# Reshaping a minibinder against an archaeal peptidase A2 protein

The target was a peptidase A2 domain-containing protein from Candidatus Pacearchaeota, possibly a single domain of it: MEVYEFAGDLRVMAHFILRVEELSRFVPINAIVDTGSPITLIGPLDTKKMRISKIQLKKLDGRHKPVNIGGGKIKTKIIEKSKLKFGNEFEVEMPVEIPIEDEDNPTQPSLLGVDFMLTTKAKLFFDPHKKEAYFEIED

The starting design was a 67-residue minibinder: GKDTRRIYLNAGFIVAFDVPGMDTKEEADAYEEKYDKAYKIAREKLESGEVKSRAEAAKLFLKLLNQ

Predicted starting complex, target first:
Amino acid sequence: MEVYEFAGDLRVMAHFILRVEELSRFVPINAIVDTGSPITLIGPLDTKKMRISKIQLKKLDGRHKPVNIGGGKIKTKIIEKSKLKFGNEFEVEMPVEIPIEDEDNPTQPSLLGVDFMLTTKAKLFFDPHKKEAYFEIED
Amino acid sequence: GKDTRRIYLNAGFIVAFDVPGMDTKEEADAYEEKYDKAYKIAREKLESGEVKSRAEAAKLFLKLLNQ
């Protein structure tokens, strides 16, 4: 297990367990909360933990056009039914996207995007001076 | 009336780490418990000043997570 600092830059990170029903793995994800991403992206390193077979990968639908994620365009495949579990308090079923493995950025971090916030109606609070951040979700 | 809930995010220190996927719900639940405990301790010590930097808080977090 290795720790990487992002050059001293402060980031808002979400931790969740990813579960795809057709796969047998529980995948811990540390994702950047990214209001500049329209999608929730599972980065290449986290995708490897899912152990998706080549047959399963071929069955997934791809986007017709690359997705713009704030810093560039990326081609993805869509996993339609994934569970994102945040501790014991909250979970949501939603699509997530994985990059096509030959993309230009093999170390692309996982992103928790605007699609999550729209799906859950979450409001993001972030106070960098207090180093405090949370999603506020109405039931 | 409607109730609200909060999902607290890691804005106290930046940790990028590689944790293997797990094969059972029992492993995942145990991991989540360790994660929550380790994060709470490291964040509290960073906030109190007992730990002086985000880098030191990240090292403490990983030490606790791997116990």
């Amino acid at each position: 297990m290795e720790v990487y600092e992002f050059a001293g830059d402060l980031r808002v990170m979400a931790h969740f367990i990813l579960r795809v029903e057709e796969l047998s793995r529980f995948v811990p994800i540390n994702a950047i909360v990214d209001t500049g991403s329209p999608i929730t992206l599972i980065g290449p390193l986290d995708t490897k933990k899912m152990r998706i077979s080549k047959i399963q990968l071929k069955k997934l639908d791809g986007r017709h056009k690359p997705v713009n994620i704030g810093g560039g365009k990326i081609k993805t495949k869509i996993i339609e039914k994934s569970k994102l579990k945040f501790g014991n308090e909250f979970e949501v079923e939603m699509p997530v996207e994985i990059p096509i493995e030959d993309e230009d950025n093999p170390t692309q971090p996982s992103l928790l995007g605007v699609d999550f916030m729209l799906t859950t109606k979450a409001k993001l609070f972030f106070d960098p001076h207090k180093k405090e951040a949370y999603f506020e979700i109405e039931d | 009336g409607k109730d609200t809930r909060r999902i607290y995010l890691n804005a106290g220190f930046i940790v990028a780490f590689d944790v293997p996927g797990m094969d059972t719900k029992e492993e995942a639940d145990a991991y989540e418990e360790k994660y929550d405990k380790a994060y709470k301790i490291a964040r509290e010590k960073l906030e109190s000043g007992e730990v002086k930097s985000r880098a030191e808080a990240a090292k403490l977090f990983l030490k606790l997570l791997n116990q």

Picture a site made mostly of strands. The binder's first strand paired with target Phe135 and Ile137, and its second with target Glu2 and Tyr4. A binder loop ran along target Arg25 and Phe26, leading into a helix that covered target His15 and Ile17.

All structures here were computed, and every binding outcome is a prediction from them, not a measurement. Each trial began from the running best, initially the starting design.

## Trial 1: R6Y

Binder Arg6, in the first strand, hydrogen-bonded to target Tyr134 and formed a salt bridge with Glu136. The R6Y variant showed essentially unchanged predicted binding and was set aside. Tyrosine rested against both target residues, perhaps compensating for the lost polar contacts.

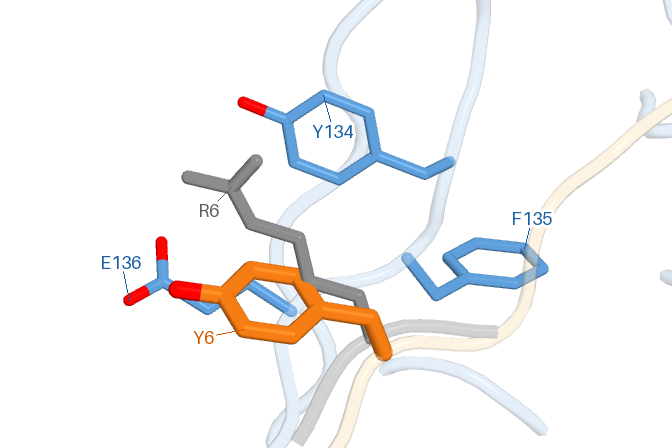
R6Y, with the old side chain gray, the new one orange, and target Tyr134, Phe135 and Glu136 blue. In every panel, a dashed line is a polar contact in that particular model; a bond that most other predictions lack is treated as absent in the text.

## Trial 2: G12A

Binder Gly12, in a loop, only grazed target Lys131. Think of G12A as a neutral substitution for modelled binding. The added methyl group leaned on that lysine, apparently to little benefit.

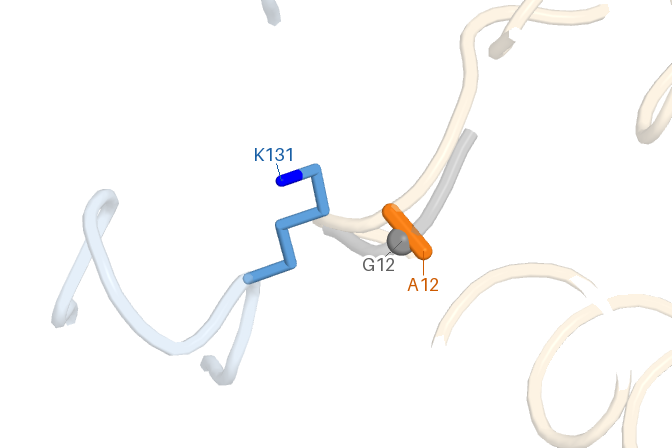
G12A beside target Lys131.

## Trial 3: G12S

The same glycine, at the fringe of target Lys131, next became serine. Following G12S, predicted binding was about the same. Serine hydrogen-bonded to the lysine's backbone, possibly just replacing a bond to water. Glycine stayed.

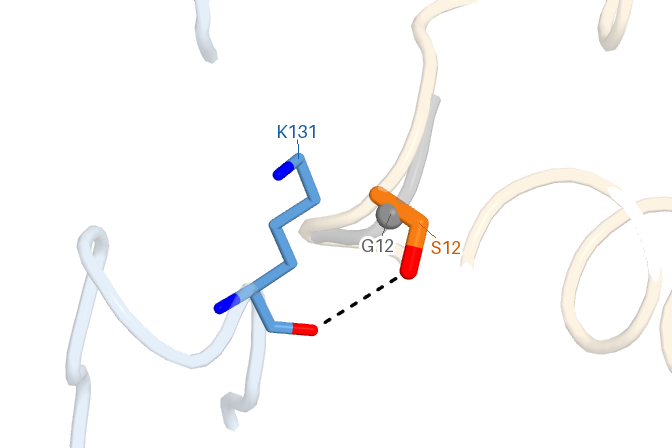
G12S beside target Lys131.

## Trial 4: D23L

Binder loop residue Asp23 formed a salt bridge with target Arg25. The computed verdict on D23L was an equivalent binder, and it was not kept. The pose shifted, with leucine meeting target Pro28 and bonding backbone to backbone with Phe26, which may have offset the lost charge pair.

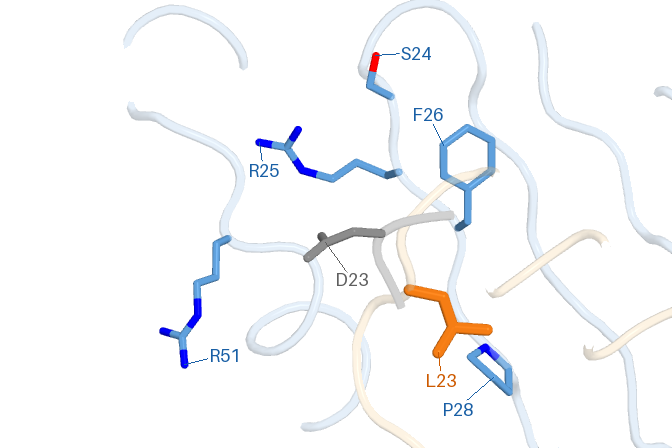
D23L with target Arg25, Phe26 and Pro28.

## Trial 5: E32Y

Binder Glu32, on the first helix, touched target Ile17 and Gly87 and paired with Lys85. The E32Y variant showed better predicted binding and became the running best.

Tyrosine lay against target His15, Ile17, Phe86 and Gly87 and hydrogen-bonded to the His15 backbone, while binder Asp29 took over the salt bridge. The ring probably filled this partly hydrophobic patch better than glutamate had.

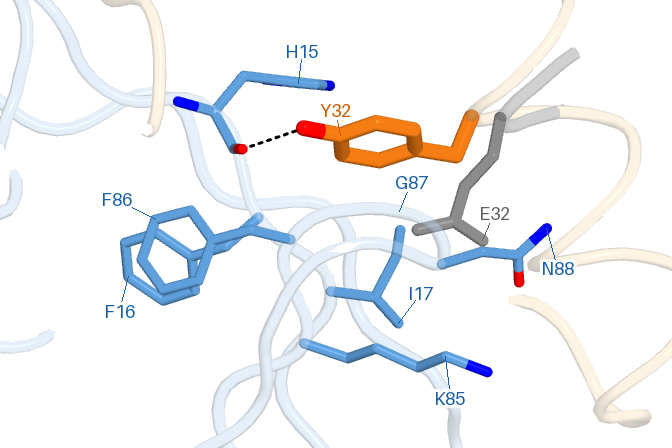
E32Y among target His15, Ile17, Lys85, Phe86 and Gly87.

## Trial 6: Y35V

One helical turn along, binder Tyr35 rested on target His15. Think of Y35V as a large downgrade to predicted binding. Valine still reached the histidine, but binder Tyr31 and Tyr32 lost their hydrogen bonds to it. The larger ring may have braced the whole cluster.

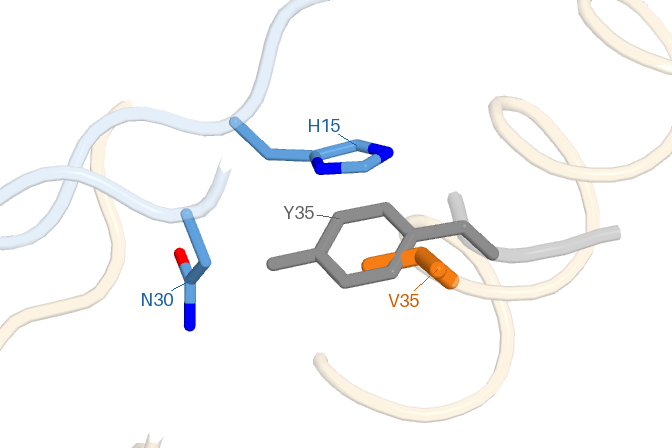
Y35V near target His15 and Asn30.

## Trial 7: R6M+A11G

Binder Arg6 engaged target Tyr134 and Glu136, while binder Ala11, in a loop, nestled against target Phe126, Lys131 and Glu132. Following R6M+A11G, modelled binding was sharply reduced.

Methionine kept only the packing with target Tyr134, and glycine merely brushed target Leu10 and Arg11. Lost polar contacts, lost packing and a looser loop could each have contributed.

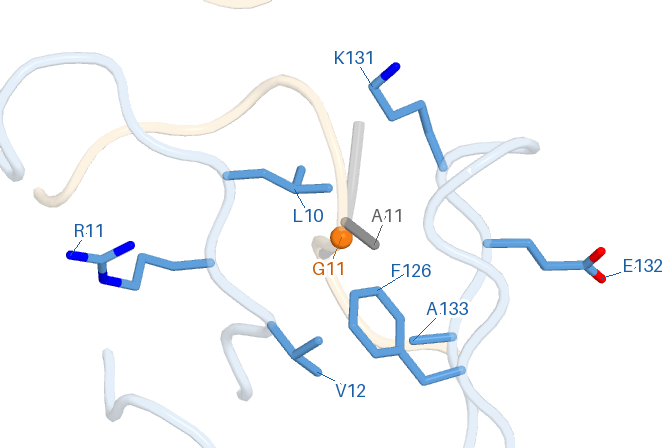
A11G with target Leu10, Arg11, Phe126, Lys131 and Glu132.

## Trial 8: T24P

Binder Thr24, just before the first helix, made slight contact with target Phe26. The predicted verdict on T24P was a severely impaired binder. The variant could not be placed reliably, so contacts offered no explanation. Proline may have distorted the backbone entering the helix.

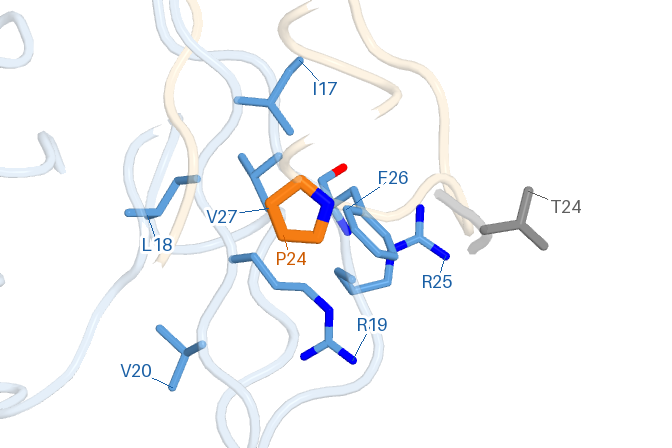
T24P laid onto the earlier design's pose, near target Arg19, Arg25 and Phe26.

## Trial 9: M22Q

Binder Met22, in the same loop, touched target Pro28 and shared a backbone hydrogen bond with Phe26. The M22Q variant showed far poorer predicted binding.

Glutamine made hydrogen bonds with target Arg25 and Phe26, but the pose moved and the binder's first strand lost contacts with target Phe86 and Phe90. A nonpolar side chain here may have helped keep the binder seated.

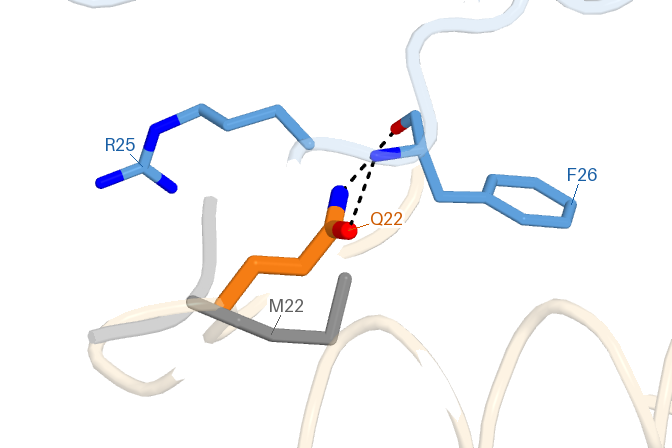
M22Q by target Arg25 and Phe26, with the old binder laid onto the new pose.

## Trial 10: I14V+A16R

Binder loop residue Ile14 touched target Leu10, Arg11 and Met13, and binder Ala16, in the second strand, touched target Phe6. Think of I14V+A16R as an upgrade to expected binding. The pair joined E32Y in the running best.

Valine made backbone hydrogen bonds with target Ala7 and Gly8. Arginine did likewise with target Tyr4 and Glu5, formed a salt bridge with Glu5, and reached Thr107 and Pro109. Closer backbone pairing plausibly helped, although neither substitution was tested alone.

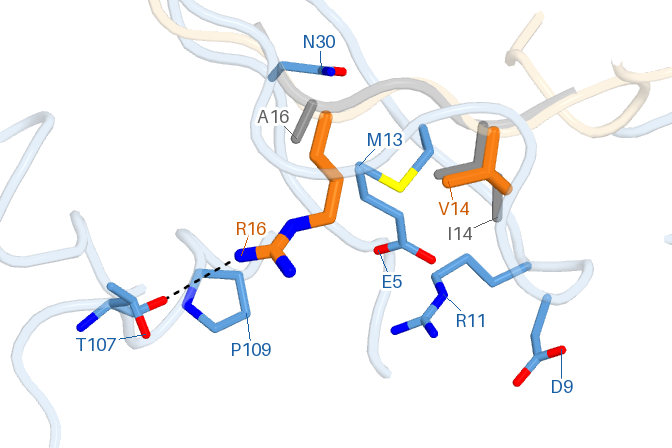
I14V+A16R with target Glu5, Arg11, Met13, Thr107 and Pro109.

## Trial 11: R16M

The binder's new Arg16, which contacted target Tyr4, Glu5, Thr107 and Pro109, became methionine. Following R16M, predicted binding was practically unaltered, so arginine stayed. Methionine preserved the backbone pairing and lay against target Tyr4, Glu5 and Met13, suggesting that the salt bridge was replaceable.

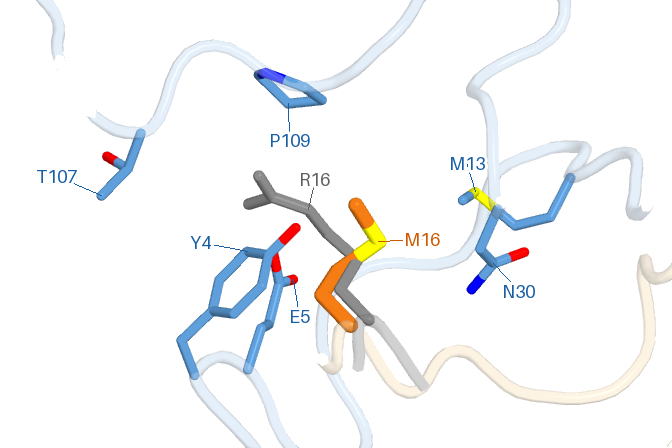
R16M with target Tyr4, Glu5, Met13 and Pro109.

## Trial 12: D23W

Binder Asp23, still paired with target Arg25, now became tryptophan. The computed verdict was a greatly impaired binder. The ring met target Ser24 and Arg25 without a salt bridge, and binder Val14 lost its hold on target Gly8. Since leucine had been tolerated in an earlier design, bulk seemed a likelier cause than lost charge alone.

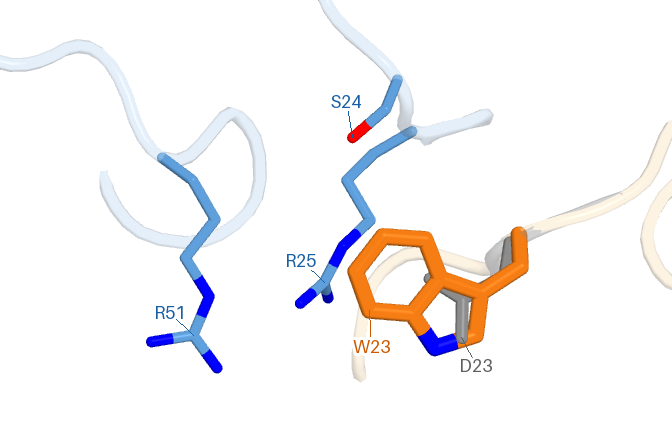
D23W near target Ser24, Arg25 and Arg51.

## Trial 13: A11V+A28Y

Binder Ala11 sat against target Phe126, Lys131 and Glu132, and binder Ala28, on the first helix, against target Ile17 and Phe26. The A11V+A28Y variant showed much poorer modelled binding.

Valine added target Leu10 and Ala133 as neighbours, and tyrosine hydrogen-bonded to target Lys85. Yet binder Val14 lost its backbone bonds to target Ala7 and Gly8. Either larger side chain might have disturbed the fit.

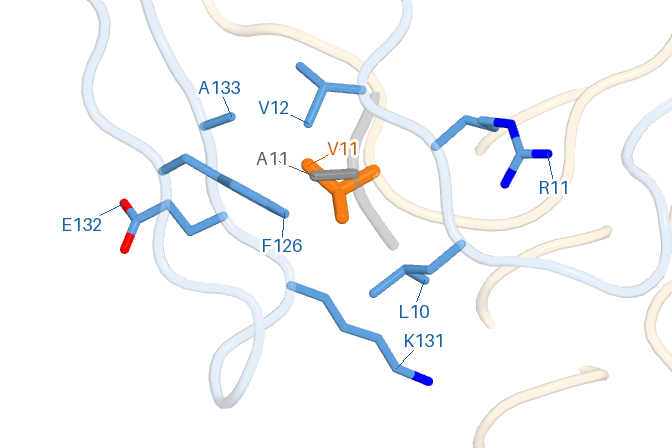
A11V among target Leu10, Phe126, Lys131, Glu132 and Ala133.

## Trial 14: R5W+R6E

In the first strand, binder Arg5 touched target Phe90 and bonded to the backbones of Glu89 and Ile137. Binder Arg6 engaged target Tyr134 and Glu136. Think of R5W+R6E as a downgrade to predicted binding.

Tryptophan lost the hydrogen bond to target Glu89, and glutamate faced a like charge in target Glu136. Repulsion was a plausible cause, but the substitutions were not separated, and binder Val14 again lost its backbone bonds.

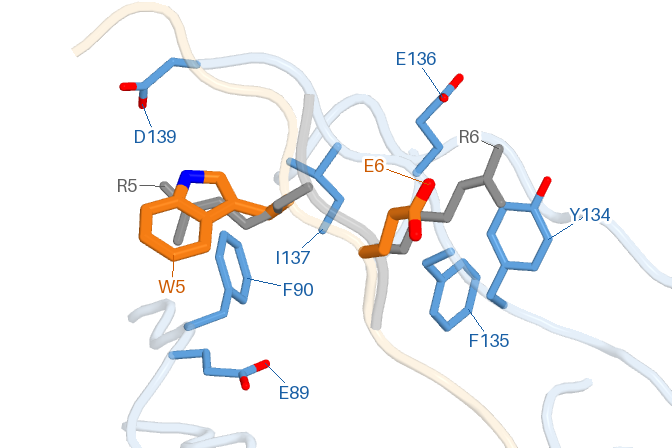
R5W+R6E with target Glu89, Phe90, Tyr134 and Glu136.

## Trial 15: P20L+M22F

Binder loop residue Pro20 skimmed target Arg25, Pro28 and Lys49, while binder Met22 held target Phe26 and Pro28. Following P20L+M22F, computed binding was reduced.

Leucine only grazed target Arg25, and phenylalanine kept methionine's contacts, so the local picture explained little. The cost may have arisen farther away, where binder Val14 lost its backbone bonds and binder Ala11 left target Phe126.

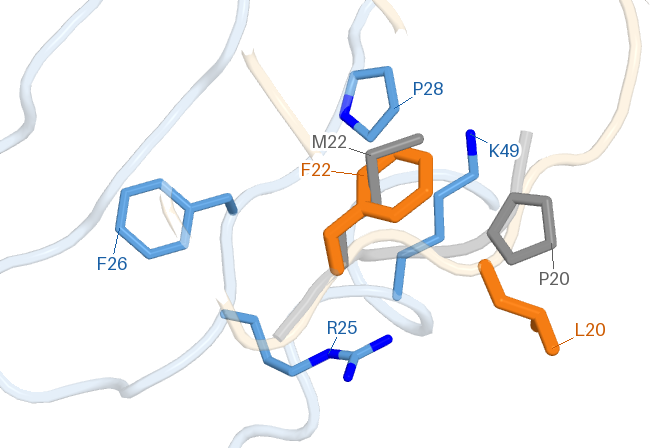
P20L+M22F near target Arg25, Phe26, Pro28 and Lys49.

## Trial 16: N10D

Binder loop residue Asn10 shared a backbone hydrogen bond with target Met13. The predicted verdict on N10D was an improved binder, which became the running best.

Aspartate made the same bond, so its own contacts did not explain the gain. Elsewhere, binder Arg43 reached target Lys130 and Lys131, and binder Arg54 met target Ala7, perhaps reflecting a subtle resettling.

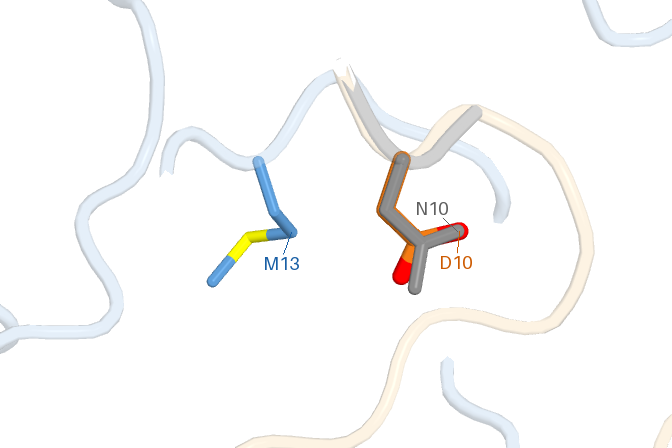
N10D beside target Met13.

## The design with N10D+I14V+A16R+E32Y

The overall best carried these four substitutions. Its interface was modelled with confidence, and its predicted binding was far better than the starting design's.

Its sequence was: GKDTRRIYLDAGFVVRFDVPGMDTKEEADAYYEKYDKAYKIAREKLESGEVKSRAEAAKLFLKLLNQ

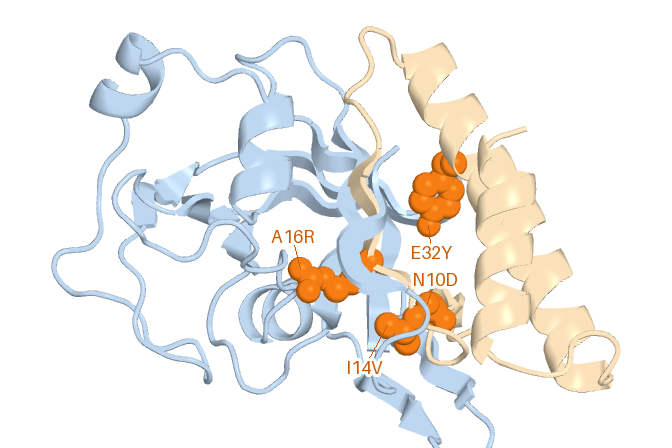
The final complex, with the target pale blue, the binder pale orange and the substituted side chains as orange spheres.

So what did this target want? The predictions favored backbone pairing along both binder strands, supported by hydrophobic side chains: binder Ile7 against target Phe86 and Phe90, binder Leu9 against target Val12 and Phe135, and binder Phe17 against target Val3. On the helix, they favored tyrosines at binder positions 31, 32 and 35, gathered around target His15.

Elsewhere on the binder, they favored aspartate at 10, alanine at 11, methionine at 22, and valine at 14 together with a long side chain, arginine or methionine, at 16. Position 6 accepted arginine or tyrosine, and position 12 each small residue tried.

The predictions argued against a small side chain at binder position 35, glutamine at 22, tryptophan at 23 and proline at 24. Less certainly, because they came in paired substitutions, they disfavored resizing binder Ala11 or placing an acid opposite target Glu136. Above all, added local contact was a poor trade when modelled hydrogen bonds elsewhere came undone.